# Reading a nanobody interface, side chain by side chain

A tyrosine sits on one of the helices of our target, a ubiquinol-cytochrome c chaperone domain-containing protein from Hyphomicrobiales. The starting nanobody meets it with two loops, CDR2 and CDR3.

Target sequence: MIFGLFRKRNHNQIIVVRQYDVLTAMARQPVFYTDYDVPDTVMGRFELLSAVMILFFRRTRSSATSGQELAQEIIDAFFEDIDYSIRELGIGDNSVPKRMKKLAGMFYGRLESYAAAMDGNDRDALAAALRRNIYPTAGEEAPSMLGLADWMTMAETHLASVAEAEIATGSAILPQPGGIDKDVA

Starting nanobody: QVQLQESGGGLVQAGGSLRLTCALSERISSLGSLGWFRQPPGKEREFVASLLLRYDFAHYTDSVKGRFTISRDNAENTLYLQMNSLKTEDTAVYYCAASKFFGGFGEEDYDYWGQGTQVTVSS

Folding the sequences together gives this model.
Amino acid sequence: MIFGLFRKRNHNQIIVVRQYDVLTAMARQPVFYTDYDVPDTVMGRFELLSAVMILFFRRTRSSATSGQELAQEIIDAFFEDIDYSIRELGIGDNSVPKRMKKLAGMFYGRLESYAAAMDGNDRDALAAALRRNIYPTAGEEAPSMLGLADWMTMAETHLASVAEAEIATGSAILPQPGGIDKDVA
Amino acid sequence: QVQLQESGGGLVQAGGSLRLTCALSERISSLGSLGWFRQPPGKEREFVASLLLRYDFAHYTDSVKGRFTISRDNAENTLYLQMNSLKTEDTAVYYCAASKFFGGFGEEDYDYWGQGTQVTVSS
């Protein structure tokens, strides 16, 4: 029991890191910032990675216990990385629990609005939710965000086909974004 | 394995208040999230509120924000829903739910469910 639990914990940590690295590498691809209207700023990077994490979380909600545990640990790693980046910049935040509560609130709010749109298969609602979160102060000059909404919809469909074994081993990948004709956006 | 039991439902006049109670068979500290859902007459069960225990974060559906409060008492192993300024639209069977992990807004995010308690708001 002790050896099995200890070995399982170490194996899960490797799986968490592997899957998290895949998700963060997806969110770092330059095409999202050049063609998909995501701002190349700290907040724009947070918004895109949140959307990627939400897609993965939604895939794992019906998985076995190991997949749900993986998703929870990935979200925890995501919040820890954001909190570390805030401290690294010397922004001087309050307590760790207060920052974590704020990050959880931001993530949960995005989860609610994106999930509602995706569950309804509502492209325009998803684009509108992305627009409100990514461009909260731009008003009518904000990009439509239809390109990113379309990529998220394709990614959700792809993730639905990912086998449980790939989830369990931290091997789920997302589809590569293509370039977008900016005249259509 | 986790057993949940709601109580505190009943008939109340519009504008009134009720406090729902959910007793849990397992320590709240061993759980990841707690939630309240409701099923209005003739409708699907819908999300009301959730509490992410790891982050002490509560979230509410728009129609109940400012009127409902989710809370817990770890020592009594109890989840609450304080419902104020009740409207006839709040009439539903109310369910408490729990998950060992991060819970979202869907029923599939929660593993353990209570039997439900009827709340009826009369005009």

Nothing here is tested at the bench: structures and binding effects alike are model predictions. Numbering is sequential along each chain, with no antibody scheme, which makes the tyrosine the target's Y108. All mutations are in the binder. Each variant is built from and compared with the reference, the best design so far.

## The loops flanking the target's Y108

We begin with Y to M at position 55, D to E at 56 and H to L at 59. Predicted affinity falls sharply. In the reference, these CDR2 residues hydrogen-bond to the target's D76, pair with its K101 and hydrogen-bond to its E112, respectively. The binder's Y55 also lies against the target's F79, M100 and A104. Methionine and leucine cannot replace those hydrogen bonds, a possible cause, but the variant has no reliable placement to inspect.

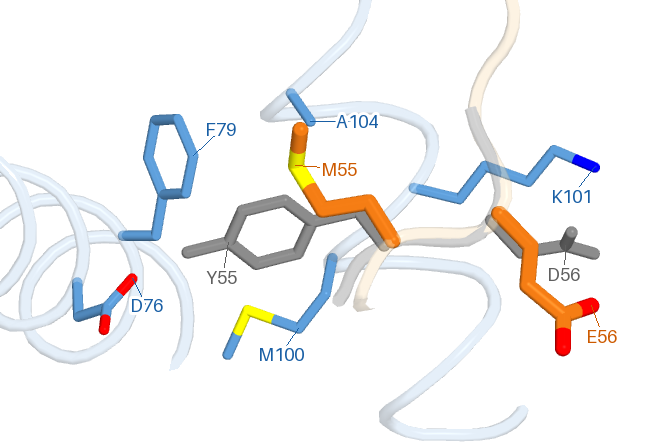
Y to M at 55 and D to E at 56, overlaid on the reference pose near target D76, F79 and K101, with old side chains gray, new ones orange and target residues blue. Dashes in these pictures mark polar contacts in a single prediction; the description keeps to bonds found in a majority of the models.

The next variant, F to Y at position 57 with F to G at 101, scores far below the reference. The first ring rests on the target's K101, G105 and Y108, and the second, in CDR3, on its T65, Q68 and E69. Glycine gives up that second side chain entirely, though the uncertain docking leaves the cause open.

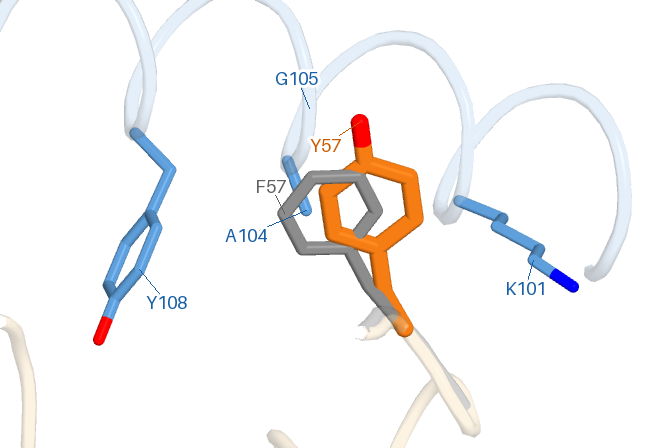
F to Y at 57, overlaid on the reference pose beside target K101, G105 and Y108.

Combining L to Y at position 52, H to A at 59 and E to D at 108 is strongly disfavored by the calculation. The binder's L52 and H59 both touch the target's Y108, and the binder's E108 pairs with the target's R61. No dependable complex emerges; added bulk, a lost ring or a shorter acid could each contribute.

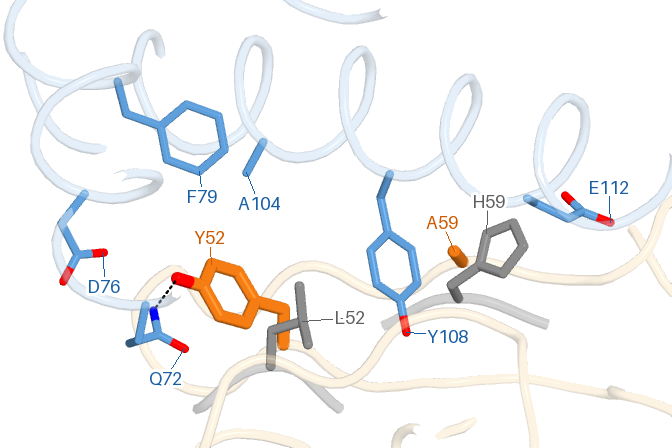
L to Y at 52 and H to A at 59, with target Y108 and E112.

F to E at position 57, K to M at 100 and F to S at 101 are together predicted to be highly deleterious. The binder's K100 only grazes the target's Q72, so the loss of both packing rings is the likelier explanation, although the model cannot settle on a pose.

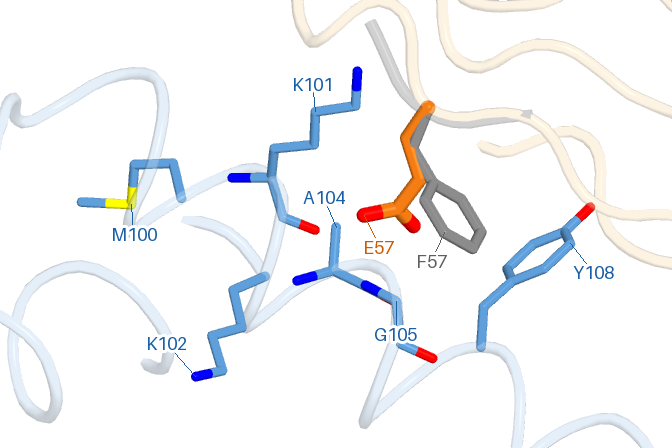
F to E at 57, overlaid on the reference pose near target K101, G105 and Y108.

## Backbone contacts in CDR3

With D to Q at position 56 and G to V at 104, predicted affinity drops steeply. Glutamine lacks the charge that pairs with the target's K101. Valine may crowd a turn whose backbone hydrogen-bonds to the target's Y108. Both ideas are inferences, since the variant's placement is unresolved.

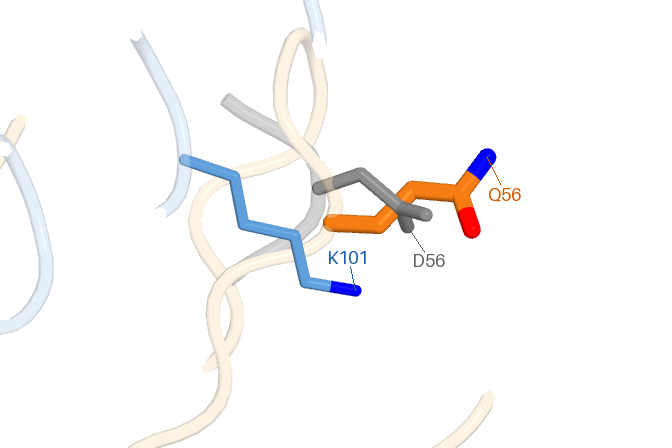
D to Q at 56, overlaid on the reference pose next to target K101.

G to D at position 103 plus D to L at 111 also scores far below the reference. The binder's G103 makes a backbone hydrogen bond to the target's Y108, whereas its D111 merely brushes the target's Q68. Glycine permits backbone shapes that other residues resist, which may matter here, but no trustworthy pose confirms it.

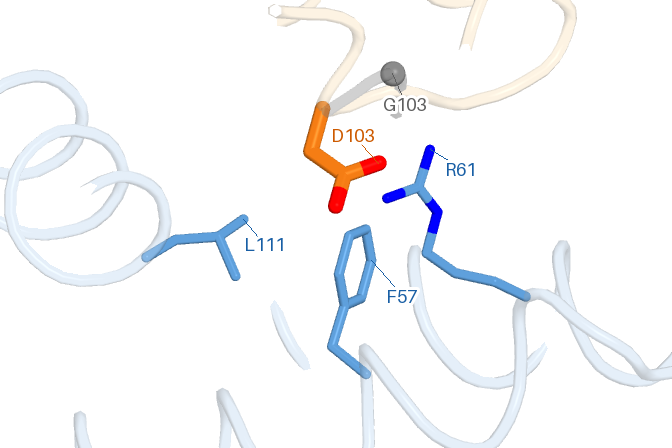
G to D at 103, with target F57, R61 and L111.

## The acidic helix, from Q68 to E80

Now take L to R at position 31, F to Y at 57 and F to L at 101. Predicted affinity rises, and this variant becomes the reference. In CDR1, L31 has no lasting contact, whereas arginine forms a salt bridge with the target's E73 and a backbone hydrogen bond to its Q72. The binder's L101 covers the target's Q68, E69 and Q72, while the binder's Y57 keeps only the contact with G105, and CDR3 loosens around the target's Y108. A positive charge on this acidic helix is an attractive explanation, but the mutations arrive together.

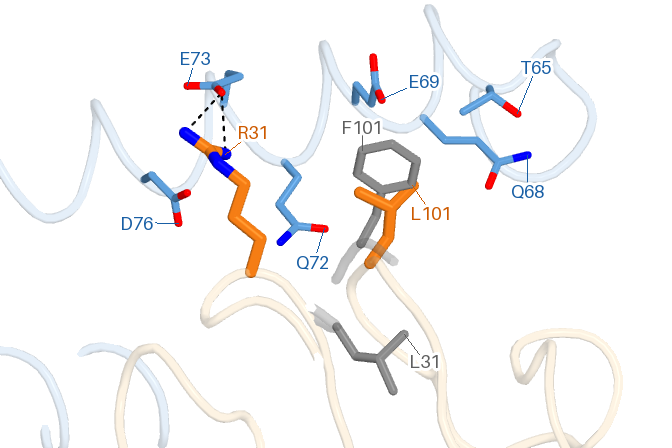
F to L at 101 and L to R at 31, facing target Q68, E69, Q72 and E73.

R to H at position 54, on its own, is predicted to be deleterious. Arginine forms salt bridges with the target's D76 and E80; histidine, shorter and mostly uncharged, holds neither. The binder's S50 and Y57 regain contact with the target's Y108, evidently without compensating.

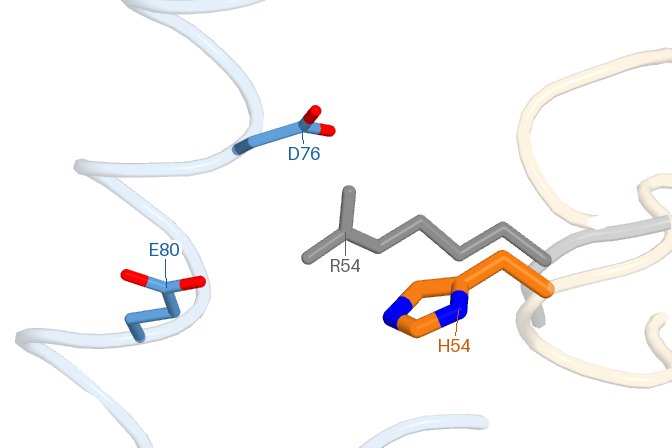
R to H at 54, opposite target D76 and E80.

## The hydrophobic patches around F79 and F57

The calculation heavily disfavors Y to P at position 55, D to A at 56 and H to T at 59. These remove the ring lying on the target's F79, the charge facing its K101 and the histidine meeting its E112. Proline also constrains the loop, and the complex is too uncertain to separate these effects.

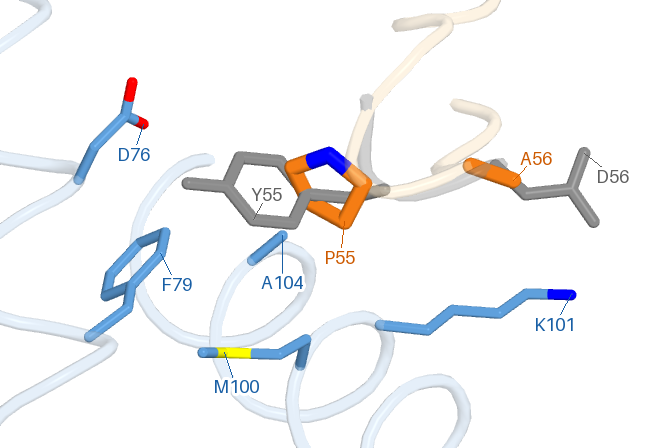
Y to P at 55 and D to A at 56, overlaid on the reference pose near target D76, F79 and K101.

L to G at position 101 with F to L at 102 is predicted to be neutral, so the reference stays. Glycine gives up nearly all packing on the target's Q68, E69 and Q72. Leucine still meets the target's F57, trading packing on Y108 and L111 for Q72 and I75, and its backbone gains a hydrogen bond to Y108. Gains and losses may cancel. In this setting, at least, position 101 can do without a side chain.

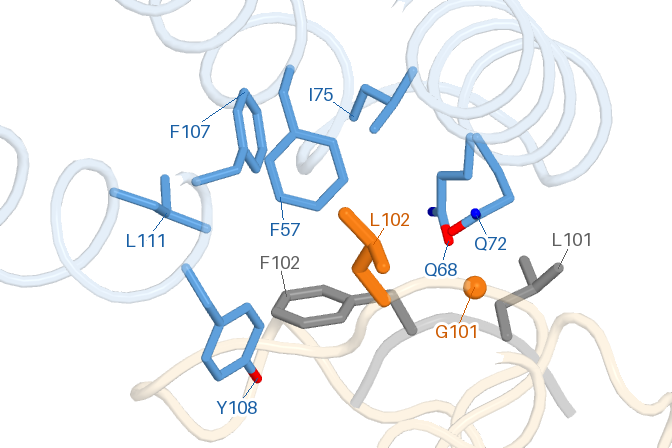
F to L at 102 and L to G at 101, among target F57, Q72, I75 and Y108.

Predicted affinity falls a long way with R to M at position 54, Y to S at 55 and Y to P at 57. The variant cannot be placed with confidence. It lacks the charge facing the target's D76 and E80 as well as both CDR2 tyrosines, so several losses probably add up.

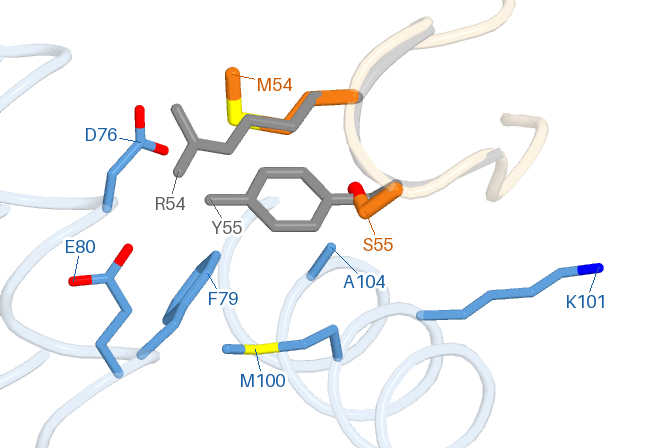
R to M at 54 and Y to S at 55, overlaid on the reference pose by target D76, F79 and E80.

## The charged rim near R58 and D119

G to R at position 106 is predicted to be beneficial and is carried forward. Glycine makes no steady contact, but arginine reaches the target's D119, despite the like charge of the target's R58 nearby. The binder's S50, Y57 and H59 also recover contacts with the target's Y108. This single mutation earns the credit, perhaps through both effects.

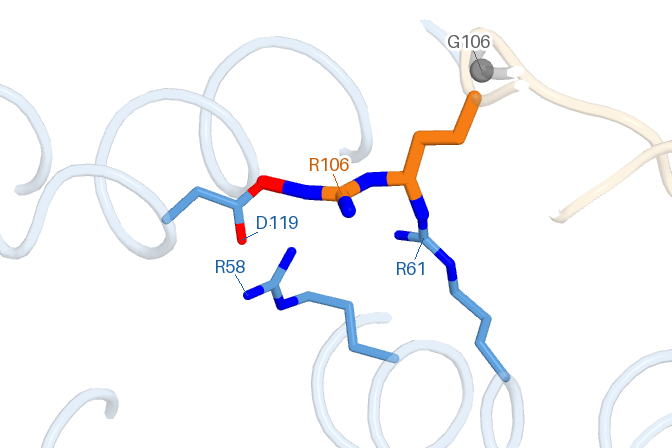
G to R at 106, with target R58, R61 and D119.

S to A at position 50, G to E at 104 and R to T at 106 score far below the new reference. Glutamate gains salt bridges to the target's R58 and R61, but lies near its negative D119. Alanine loses the hydrogen bond to the target's Y108, and threonine loses the pairing with D119. New salt bridges do not guarantee a better prediction.

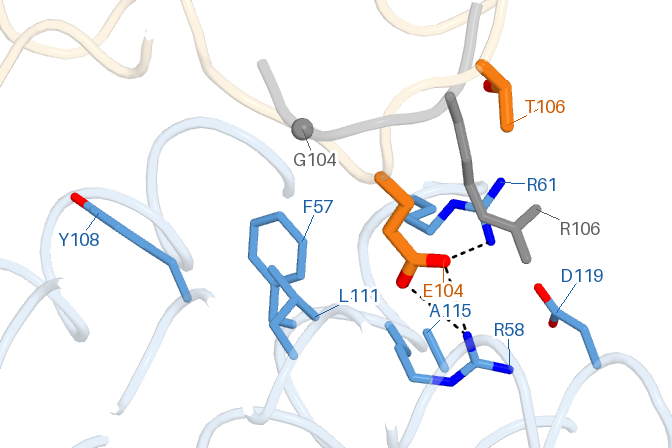
G to E at 104 and R to T at 106, near target R58, R61 and D119.

R to Y at position 54 with F to K at 105 is predicted to be severely deleterious. Tyrosine cannot pair by charge with the target's D76 and E80. Lysine replaces a ring spread over the target's Y108, L111 and E112, presumably a poor trade, though no convincing pose is found.

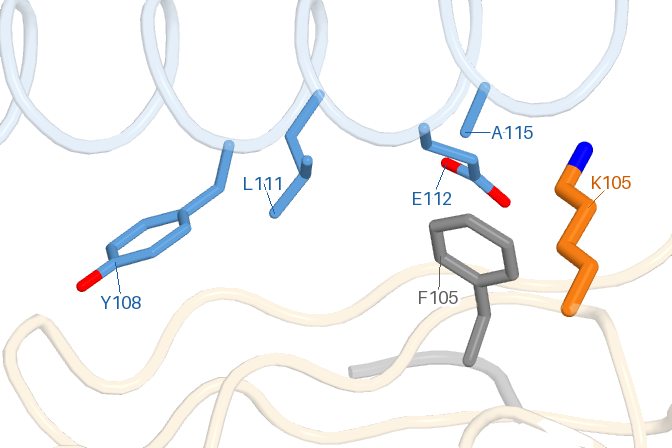
F to K at 105, with target Y108, L111 and E112.

## Packing around the target's Q72 and Y108

The calculation favors F to I at position 102 with E to P at 107, and both enter the reference. Isoleucine keeps phenylalanine's packing on the target's F57 and Y108 and its backbone bond to Q72, while exchanging contact with L111 for Q72. The binder's G103 takes over from F105 in hydrogen-bonding to the target's Y108, and the binder's D109 loses a salt bridge to the target's R61. Position 107 has no steady contact before or after. Proline might stiffen the loop, but the contacts alone do not explain the gain.

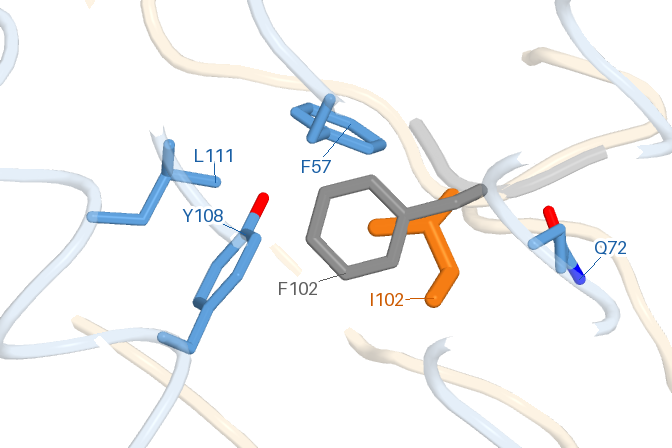
F to I at 102, among target F57, Q72, Y108 and L111.

With S to E at position 50 and Y to H at 55, predicted affinity plunges and the docking becomes unreliable. Glutamate puts a longer, charged group where serine hydrogen-bonds to the target's Y108. Histidine may be too short to both reach the target's D76 and cover its F79.

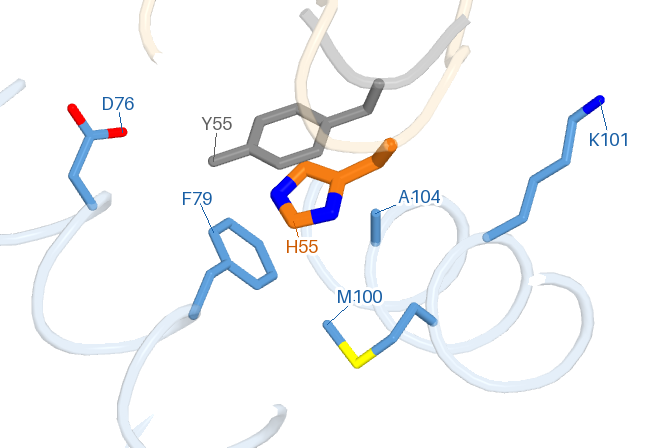
Y to H at 55, near target D76, F79, M100 and A104.

R to L at position 31, S to N at 50 and L to F at 52 are strongly disfavored by the calculation. Leucine loses the target's Q72 and E73, and asparagine loses its Y108. Phenylalanine still touches that tyrosine, but the binder's H59 and G103 let go. The result fits a useful role for R31 without isolating it.

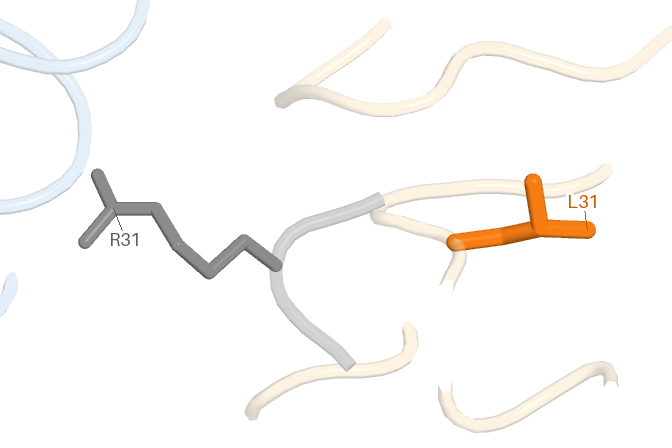
R to L at 31, with the earlier binder overlaid on the new pose and no target residue close enough to draw.

## The interface as a whole

The best design is the reference as it now stands, carrying R31, Y57, L101, I102, R106 and P107. It scores far above the starting nanobody, with a confidently modelled interface.

Final sequence: QVQLQESGGGLVQAGGSLRLTCALSERISSRGSLGWFRQPPGKEREFVASLLLRYDYAHYTDSVKGRFTISRDNAENTLYLQMNSLKTEDTAVYYCAASKLIGGFRPEDYDYWGQGTQVTVSS

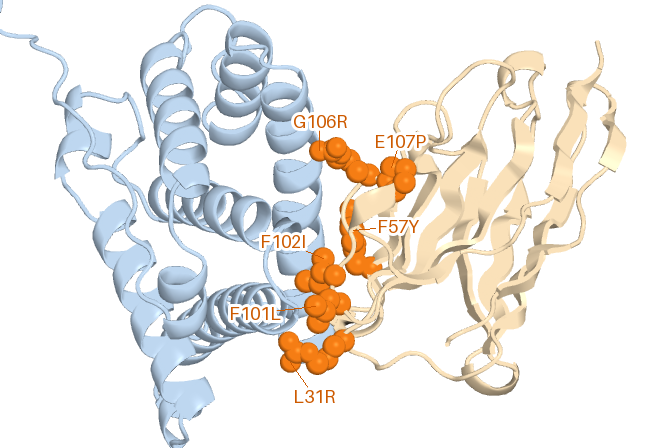
The final complex, with the target pale blue, the binder pale orange and side chains that differ from the start as orange spheres.

The predictions favor arginines facing the target's acids: position 54 at D76 and E80, position 31 at E73, and position 106 toward D119. Single mutations support 54 and 106, although the D119 pairing is not among the final model's main contacts.

Around the target's Y108, they favor the binder's small hydroxyl at 50, leucine at 52, rings at 57, 59 and 105, and glycines at 103 and 104. Position 102 takes a hydrophobic side chain against the target's F57, while 101 is more forgiving. Tyrosine at 55 suits the patch formed by the target's D76, F79, M100 and A104, with aspartate at 56 beside its K101.

The calculations argue against removing the arginines, stripping the CDR2 rings, or putting side chains on 103 and 104. Most of these warnings come from combined mutations, so they identify risky regions more surely than individual residues.